# An antibody Fv against a Thermoprotei DNA polymerase beta domain

The surface this antibody covers spans helices, strands and loops, with charged side chains lying beside aromatic ones. It belongs to the DNA polymerase beta domain region of a protein from Thermoprotei.

Target sequence: MARLIREWRMWSRRVAEAAEKVLGECKVYVFGSVAEGRATGGSDVDILIVSKNTPSRARDRWELIARIEEEAGLPLFHPYQIHLVNNEEAKWYYKHIRKKIQINTSHQPQKA

Starting Fv: VH: QVQLQESGPGLVKPSQTLSLTCSFSGFSLGTGGREVGWIRQPSGKGLEWLAHIKSDDLKIYNPSLKSRLTISKDTSKNQVSLKITSVTAADTAVYFCAHRDRRRGSFDYWGQGTLVTVSS VL: DIQMTQSTSSLSASVGDRVTITCRASQSIIVYLNWYQQKPGKAVKLLIYYDDILQSGVPSRFSGSGSGTDYTLTISSLQQEDFATYFCQQGVGPPYTFGQGTKLEIK

All structures and binding changes here are computational predictions, not laboratory observations. Binder residues carry HC (heavy chain) or LC (light chain), and residues without a prefix belong to the target. Numbering runs sequentially along each chain. Each mutant is built on the best design so far, called the incumbent, and compared with it.

## The target loops around D44 and R57

Q: HC D56 rests against G42 and hydrogen-bonds to S43. HC R102 forms a salt bridge with D44, touches Q81 and hydrogen-bonds to the H78 backbone. What does HC D56->L + HC R102->Y do?

A: The pair is predicted to weaken binding greatly. The mutant cannot be placed reliably on the target, so its contacts are unknown. Leucine cannot make side-chain hydrogen bonds and tyrosine has no positive charge, so either edit could be responsible.

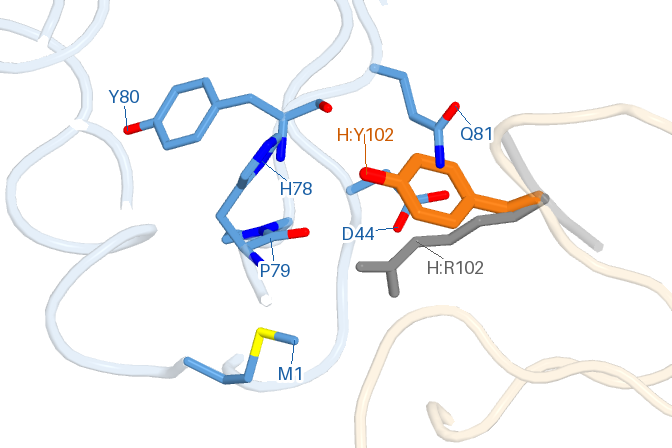
HC R102->Y, overlaid on the earlier design's pose, with the old side chain gray, the new one orange and target residues, including D44, H78 and Q81, blue. Each close-up shows one of several predicted models, with close polar atoms joined by dashes; the text follows the consensus of the predictions, so the two can differ.

Q: HC D56 meets G42 and S43, while LC I53 lies against R59 and W62. How does HC D56->T + LC I53->V fare?

A: Binding is predicted to weaken, and the pose is uncertain. Threonine may be a poorer partner for S43, or the shorter valine may cover less of the target helix.

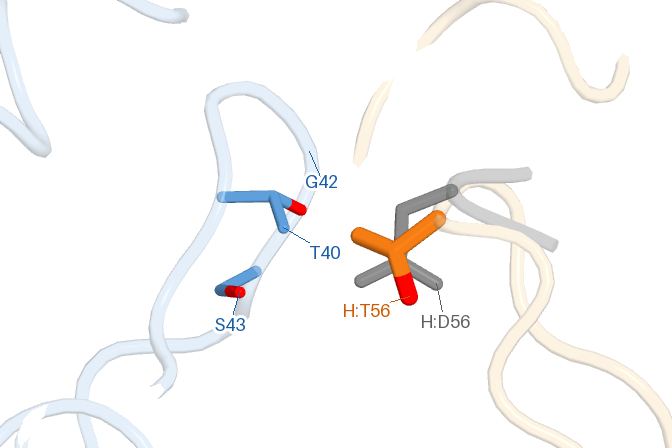
HC D56->T beside target T40, G42 and S43.

Q: LC Y32 hydrogen-bonds to H83 and Y93, and LC D52 to R59. What follows from LC Y32->F + LC D52->N?

A: A large weakening of binding is predicted, again without a dependable structure. Phenylalanine lacks tyrosine's hydrogen-bonding hydroxyl, and asparagine removes a negative charge near target arginines. Both losses could matter.

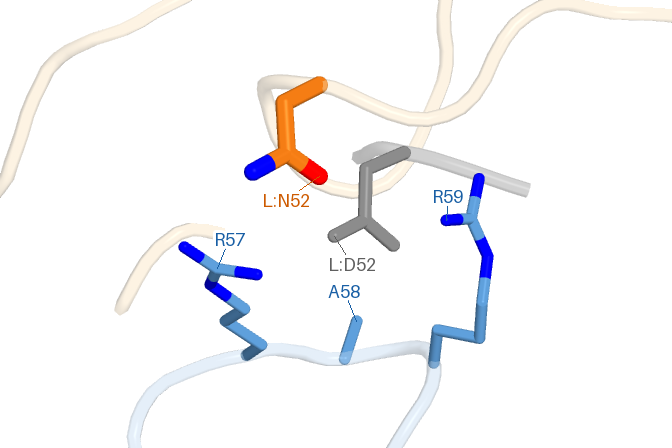
LC D52->N near target R57, A58 and R59.

Q: What about LC D52->N alone, at the position that hydrogen-bonds to the R59 backbone?

A: This edit is predicted to weaken binding, though less than the pair. No trustworthy pose emerges, but the comparison suggests that the charge is useful and that losing the LC Y32 hydroxyl adds a cost of its own.

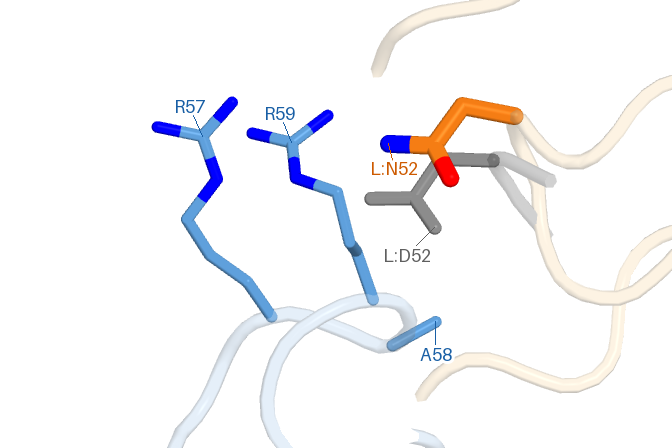
The single edit LC D52->N with target R57, A58 and R59.

Q: HC D56 hydrogen-bonds to S43, and HC R102 pairs with D44. What happens with HC D56->H + HC R102->K?

A: The mutant is predicted to weaken binding, and its placement is too uncertain to read contacts from. Lysine keeps the charge but lacks arginine's broad hydrogen-bonding group, while histidine replaces a small acid with a ring. Their effects cannot be separated.

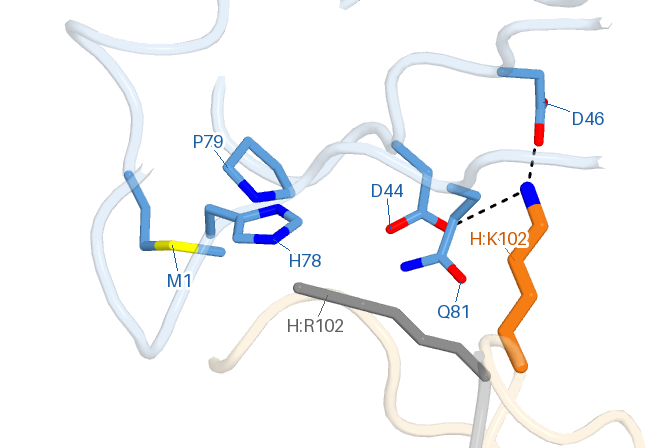
HC R102->K among target D44, D46, H78 and Q81.

Q: LC D52 engages R59 through hydrogen bonds involving the backbone. What does LC D52->E change?

A: It is predicted to strengthen binding greatly, and this mutant becomes the incumbent. LC E52 forms a salt bridge with R57, lies against A58 and R59, and hydrogen-bonds to both their backbones. The extra methylene probably brings the carboxylate to the start of this helix, where exposed backbone NH groups suit a negative charge.

Elsewhere, LC Y49 meets W62, HC D56 settles against S43, and HC R102 gains a salt bridge with D46 while losing its bond to H78.

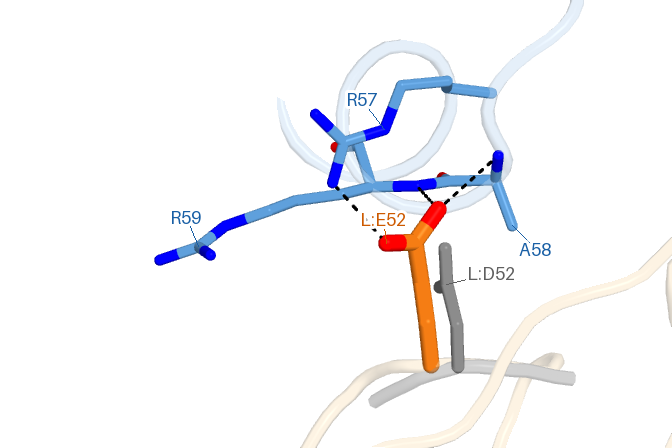
LC D52->E alongside target R57, A58 and R59.

## Around target W92, G42 and R38

Q: LC V92, in CDR-L3, leans on the target's W92. How does LC V92->A compare?

A: Predicted binding weakens sharply. Alanine hardly reaches the tryptophan, and LC I30 loses contact with V85. A new backbone hydrogen bond from HC R102 to Q81 apparently cannot make up for the lost nonpolar contact.

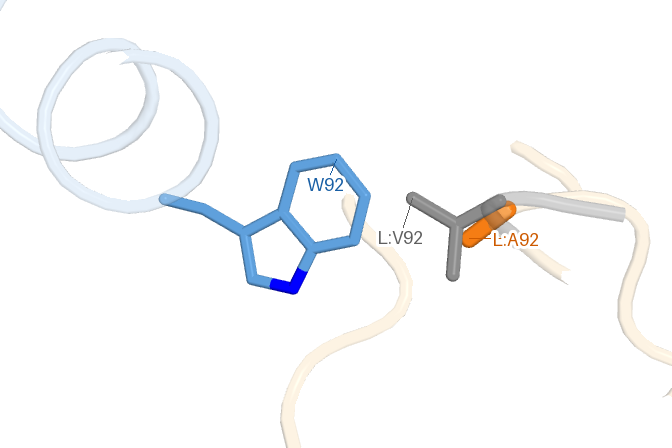
LC V92->A next to target W92.

Q: HC G33 only grazes D44, and HC E35 holds a like charge close to that same aspartate. What comes of HC G33->Y + HC E35->K?

A: Together they are predicted to weaken binding severely. The tyrosine contacts M1, G42, H78 and P79, but the lysine scarcely meets D44. Meanwhile, HC R102 loses its salt bridges to D44 and D46 and its contact with Q81. The ring may crowd that arginine, or the lysine may repel it. New contacts can come at the expense of better ones nearby.

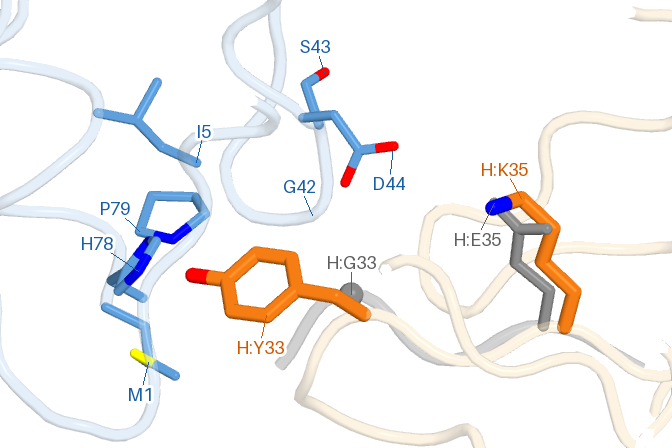
HC G33->Y + HC E35->K with target M1, G42, D44, H78 and P79.

Q: HC L58, in CDR-H2, has no consistent partner on the target. What is the effect of HC L58->E?

A: The edit is predicted to strengthen binding and joins the incumbent. Glutamate forms a salt bridge with R38, which likely helps because it engages a further part of the target without costing an existing contact.

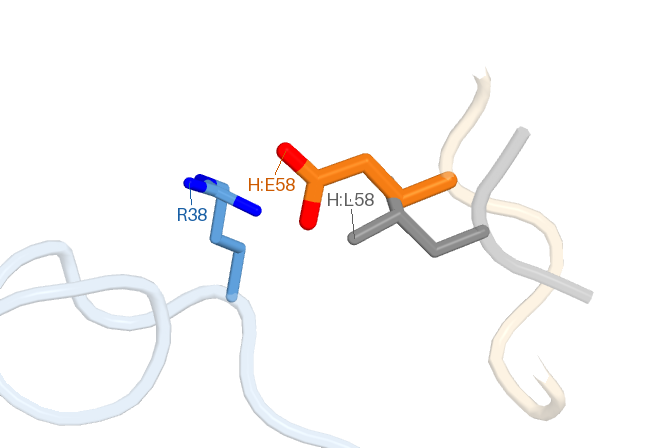
HC L58->E and target R38.

## The light chain along the target helices

Q: In the incumbent, LC E52 forms salt bridges with R57 and R59 and hydrogen-bonds to the backbone of A58 and R59. What does LC E52->D do here?

A: Returning to aspartate is predicted to weaken binding. It still touches and hydrogen-bonds to R59, but the salt bridges and the bond to A58 disappear, as does the contact between LC I53 and R59. Taken with the asparagine result, this suggests that the position needs both charge and reach.

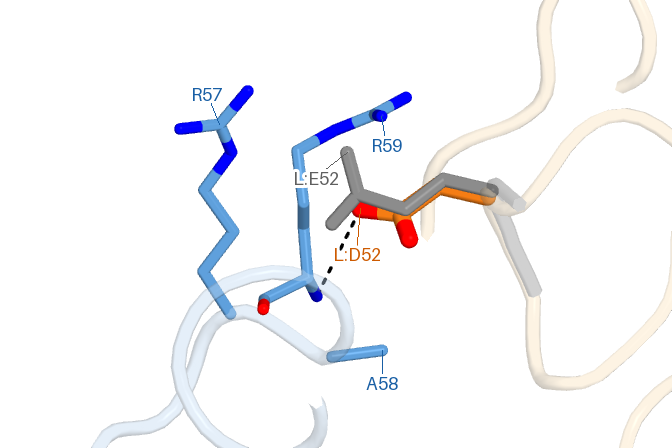
LC E52->D beside target R57, A58 and R59.

Q: LC G93 just brushes the target's W92. How does LC G93->L turn out?

A: Binding is predicted to weaken substantially. Leucine does rest against W92, but HC R103 loses contact with W62 and LC I30 with V85. The added bulk may shift the Fv, or the loop may depend on glycine's flexibility.

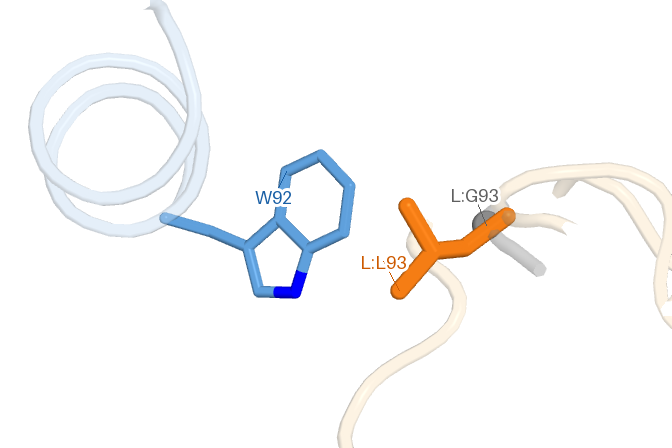
LC G93->L near target W92.

Q: HC G32 makes glancing contact with M1 and G42, and LC V92 sits against the target's W92. What results from HC G32->S + LC V92->L?

A: This mutant is predicted to strengthen binding, so both edits are carried forward. The serine only skims M1, G42, S43, D44 and P79, while the leucine keeps the contact with W92. HC S55 gains a hydrogen bond to the G42 backbone, although HC R102 lies less snugly against D44. A better fit on the tryptophan or an adjustment of the heavy-chain loops could explain the gain, and neither edit can take sole credit.

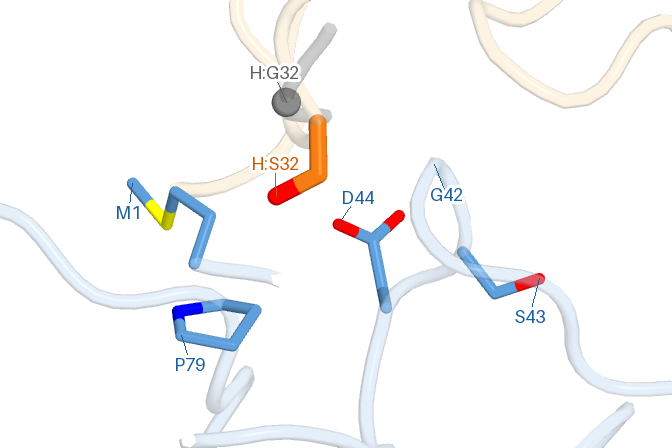
HC G32->S with target M1, G42, S43, D44 and P79.

Q: LC D51 touches A58, and LC I53 spans R59 and W62. What happens with LC D51->W + LC I53->V?

A: The combination is predicted to weaken binding. Tryptophan lies against R57, while valine barely reaches W62. The heavy chain also loses contacts: HC S55 with G42, HC R103 with Q81, and HC R104 with W62. Poorer coverage of W62 is a plausible cause. Both mutants containing LC I53->V lose ground, but neither isolates it.

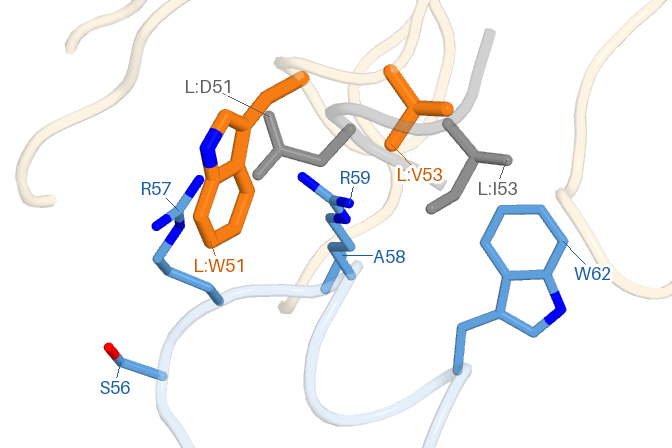
LC D51->W + LC I53->V by target R57, A58, R59 and W62.

## Target W62, W92 and their neighbors

Q: HC R103 rests on W62, pairs with E69 and hydrogen-bonds to Q81 through its own backbone. LC I30 contacts V85, E89 and Y93. How does HC R103->V + LC I30->V fare?

A: Weaker binding is predicted. HC V103 retains only a faint contact with Q81, and LC V30 keeps only E89. HC R104 also leaves W62, though LC L92 picks up Y93. Both valines seem too short for their sites, and the heavy-chain edit also removes a charge, but the cost cannot be divided between them.

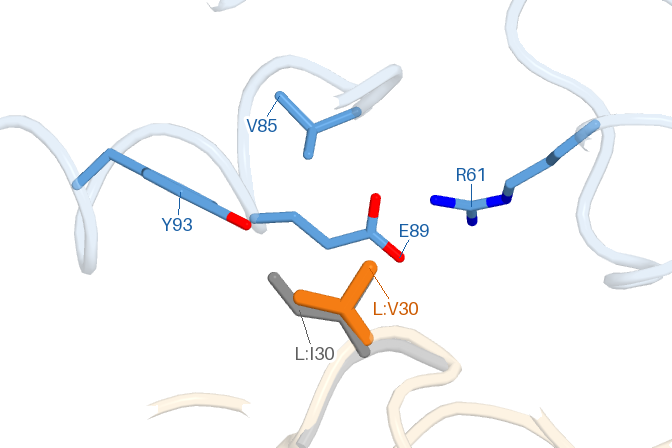
LC I30->V among target R61, V85, E89 and Y93.

Q: LC L92 lies against the target's W92. What does LC L92->M do?

A: Methionine is predicted to weaken binding. It still meets W92, while LC V31 loses R61 and HC R102 fits more closely against D44, so the contacts offer no clear explanation. Branched leucine may simply suit the site better than a flexible, unbranched chain.

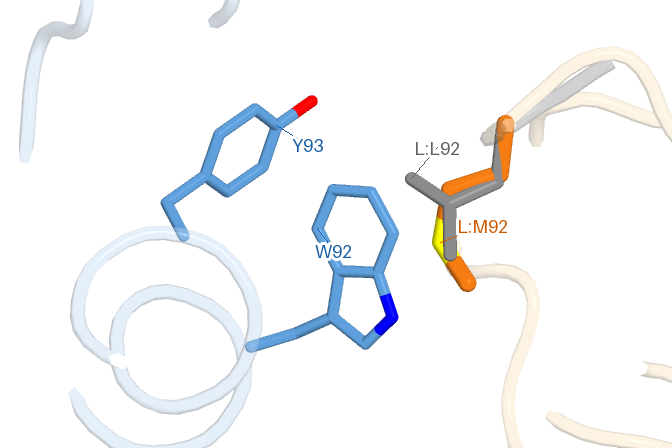
LC L92->M beside target W92 and Y93.

Q: HC R103 engages W62, E69 and Q81, whereas HC S106 makes no lasting target contact. What follows from HC R103->K + HC S106->A?

A: Predicted binding is essentially unchanged, and the incumbent stays. Lysine reproduces the arginine's interactions, the alanine stays clear of the target, and HC R104 loses W62 with no evident net cost. A long, positive side chain appears sufficient at HC position 103.

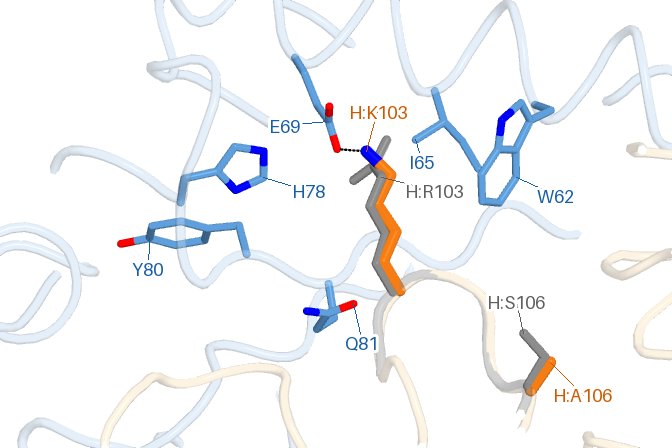
HC R103->K + HC S106->A with target W62, I65, E69 and Q81.

Q: LC V31 sits against A58 and R61. What is the effect of LC V31->D?

A: The edit is predicted to weaken binding. Aspartate keeps A58 and forms a salt bridge with R61, but neighboring LC I30 loses V85. The new charge pair may not repay that loss and the cost of stripping water from a carboxylate.

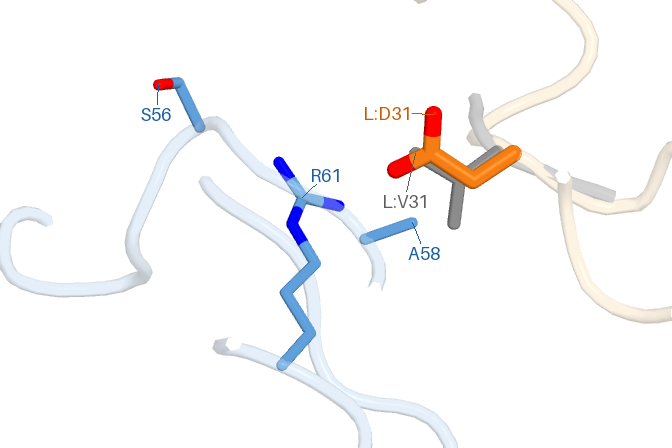
LC V31->D near target S56, A58 and R61.

## The whole interface

The best design overall carries HC G32->S + HC L58->E + LC D52->E + LC V92->L and is predicted to bind far more strongly than the starting Fv.

Final Fv: VH: QVQLQESGPGLVKPSQTLSLTCSFSGFSLGTSGREVGWIRQPSGKGLEWLAHIKSDDEKIYNPSLKSRLTISKDTSKNQVSLKITSVTAADTAVYFCAHRDRRRGSFDYWGQGTLVTVSS VL: DIQMTQSTSSLSASVGDRVTITCRASQSIIVYLNWYQQKPGKAVKLLIYYDEILQSGVPSRFSGSGSGTDYTLTISSLQQEDFATYFCQQGLGPPYTFGQGTKLEIK

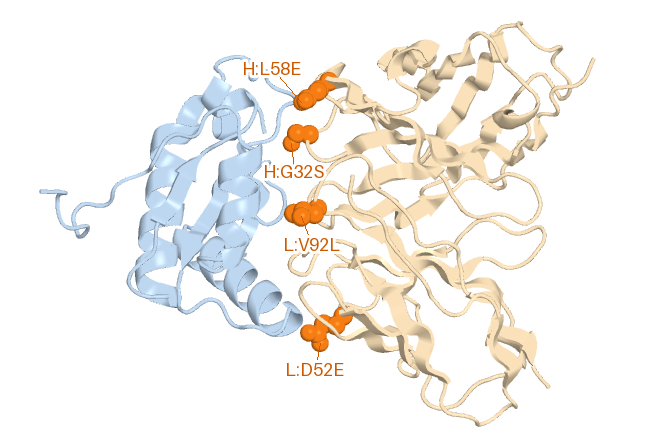
The final complex, with the target pale blue, the binder pale orange and side chains that differ from the start as orange spheres.

On the light chain, the predictions most clearly favor LC E52, an acid long enough to reach R57, R59 and the backbone at the start of their helix. Around it, they favor nonpolar contact: LC I53 on W62, LC V31 on A58 and R61, LC I30 on V85 and Y93, and a branched residue such as LC L92 on target W92. LC Y32 appears to need its hydroxyl for H83 and Y93.

On the heavy chain, they favor complementary charges: HC E58 for R38, HC R102 for D44 and D46, and arginine or lysine at HC position 103 for E69 and W62. HC D56 supplies a hydrogen bond to S43. Apart from HC E58, these preferences rest on paired edits and are less certain.

The predictions argue against shortening the nonpolar side chains, neutralizing LC position 52, or putting aspartate at LC position 31 or methionine at LC position 92. They also disfavor bulk at LC G93, and a ring at HC G33 combined with lysine at HC E35. On this surface, a new contact is most likely to improve predicted binding when the main salt bridges and nonpolar contacts around it stay in place.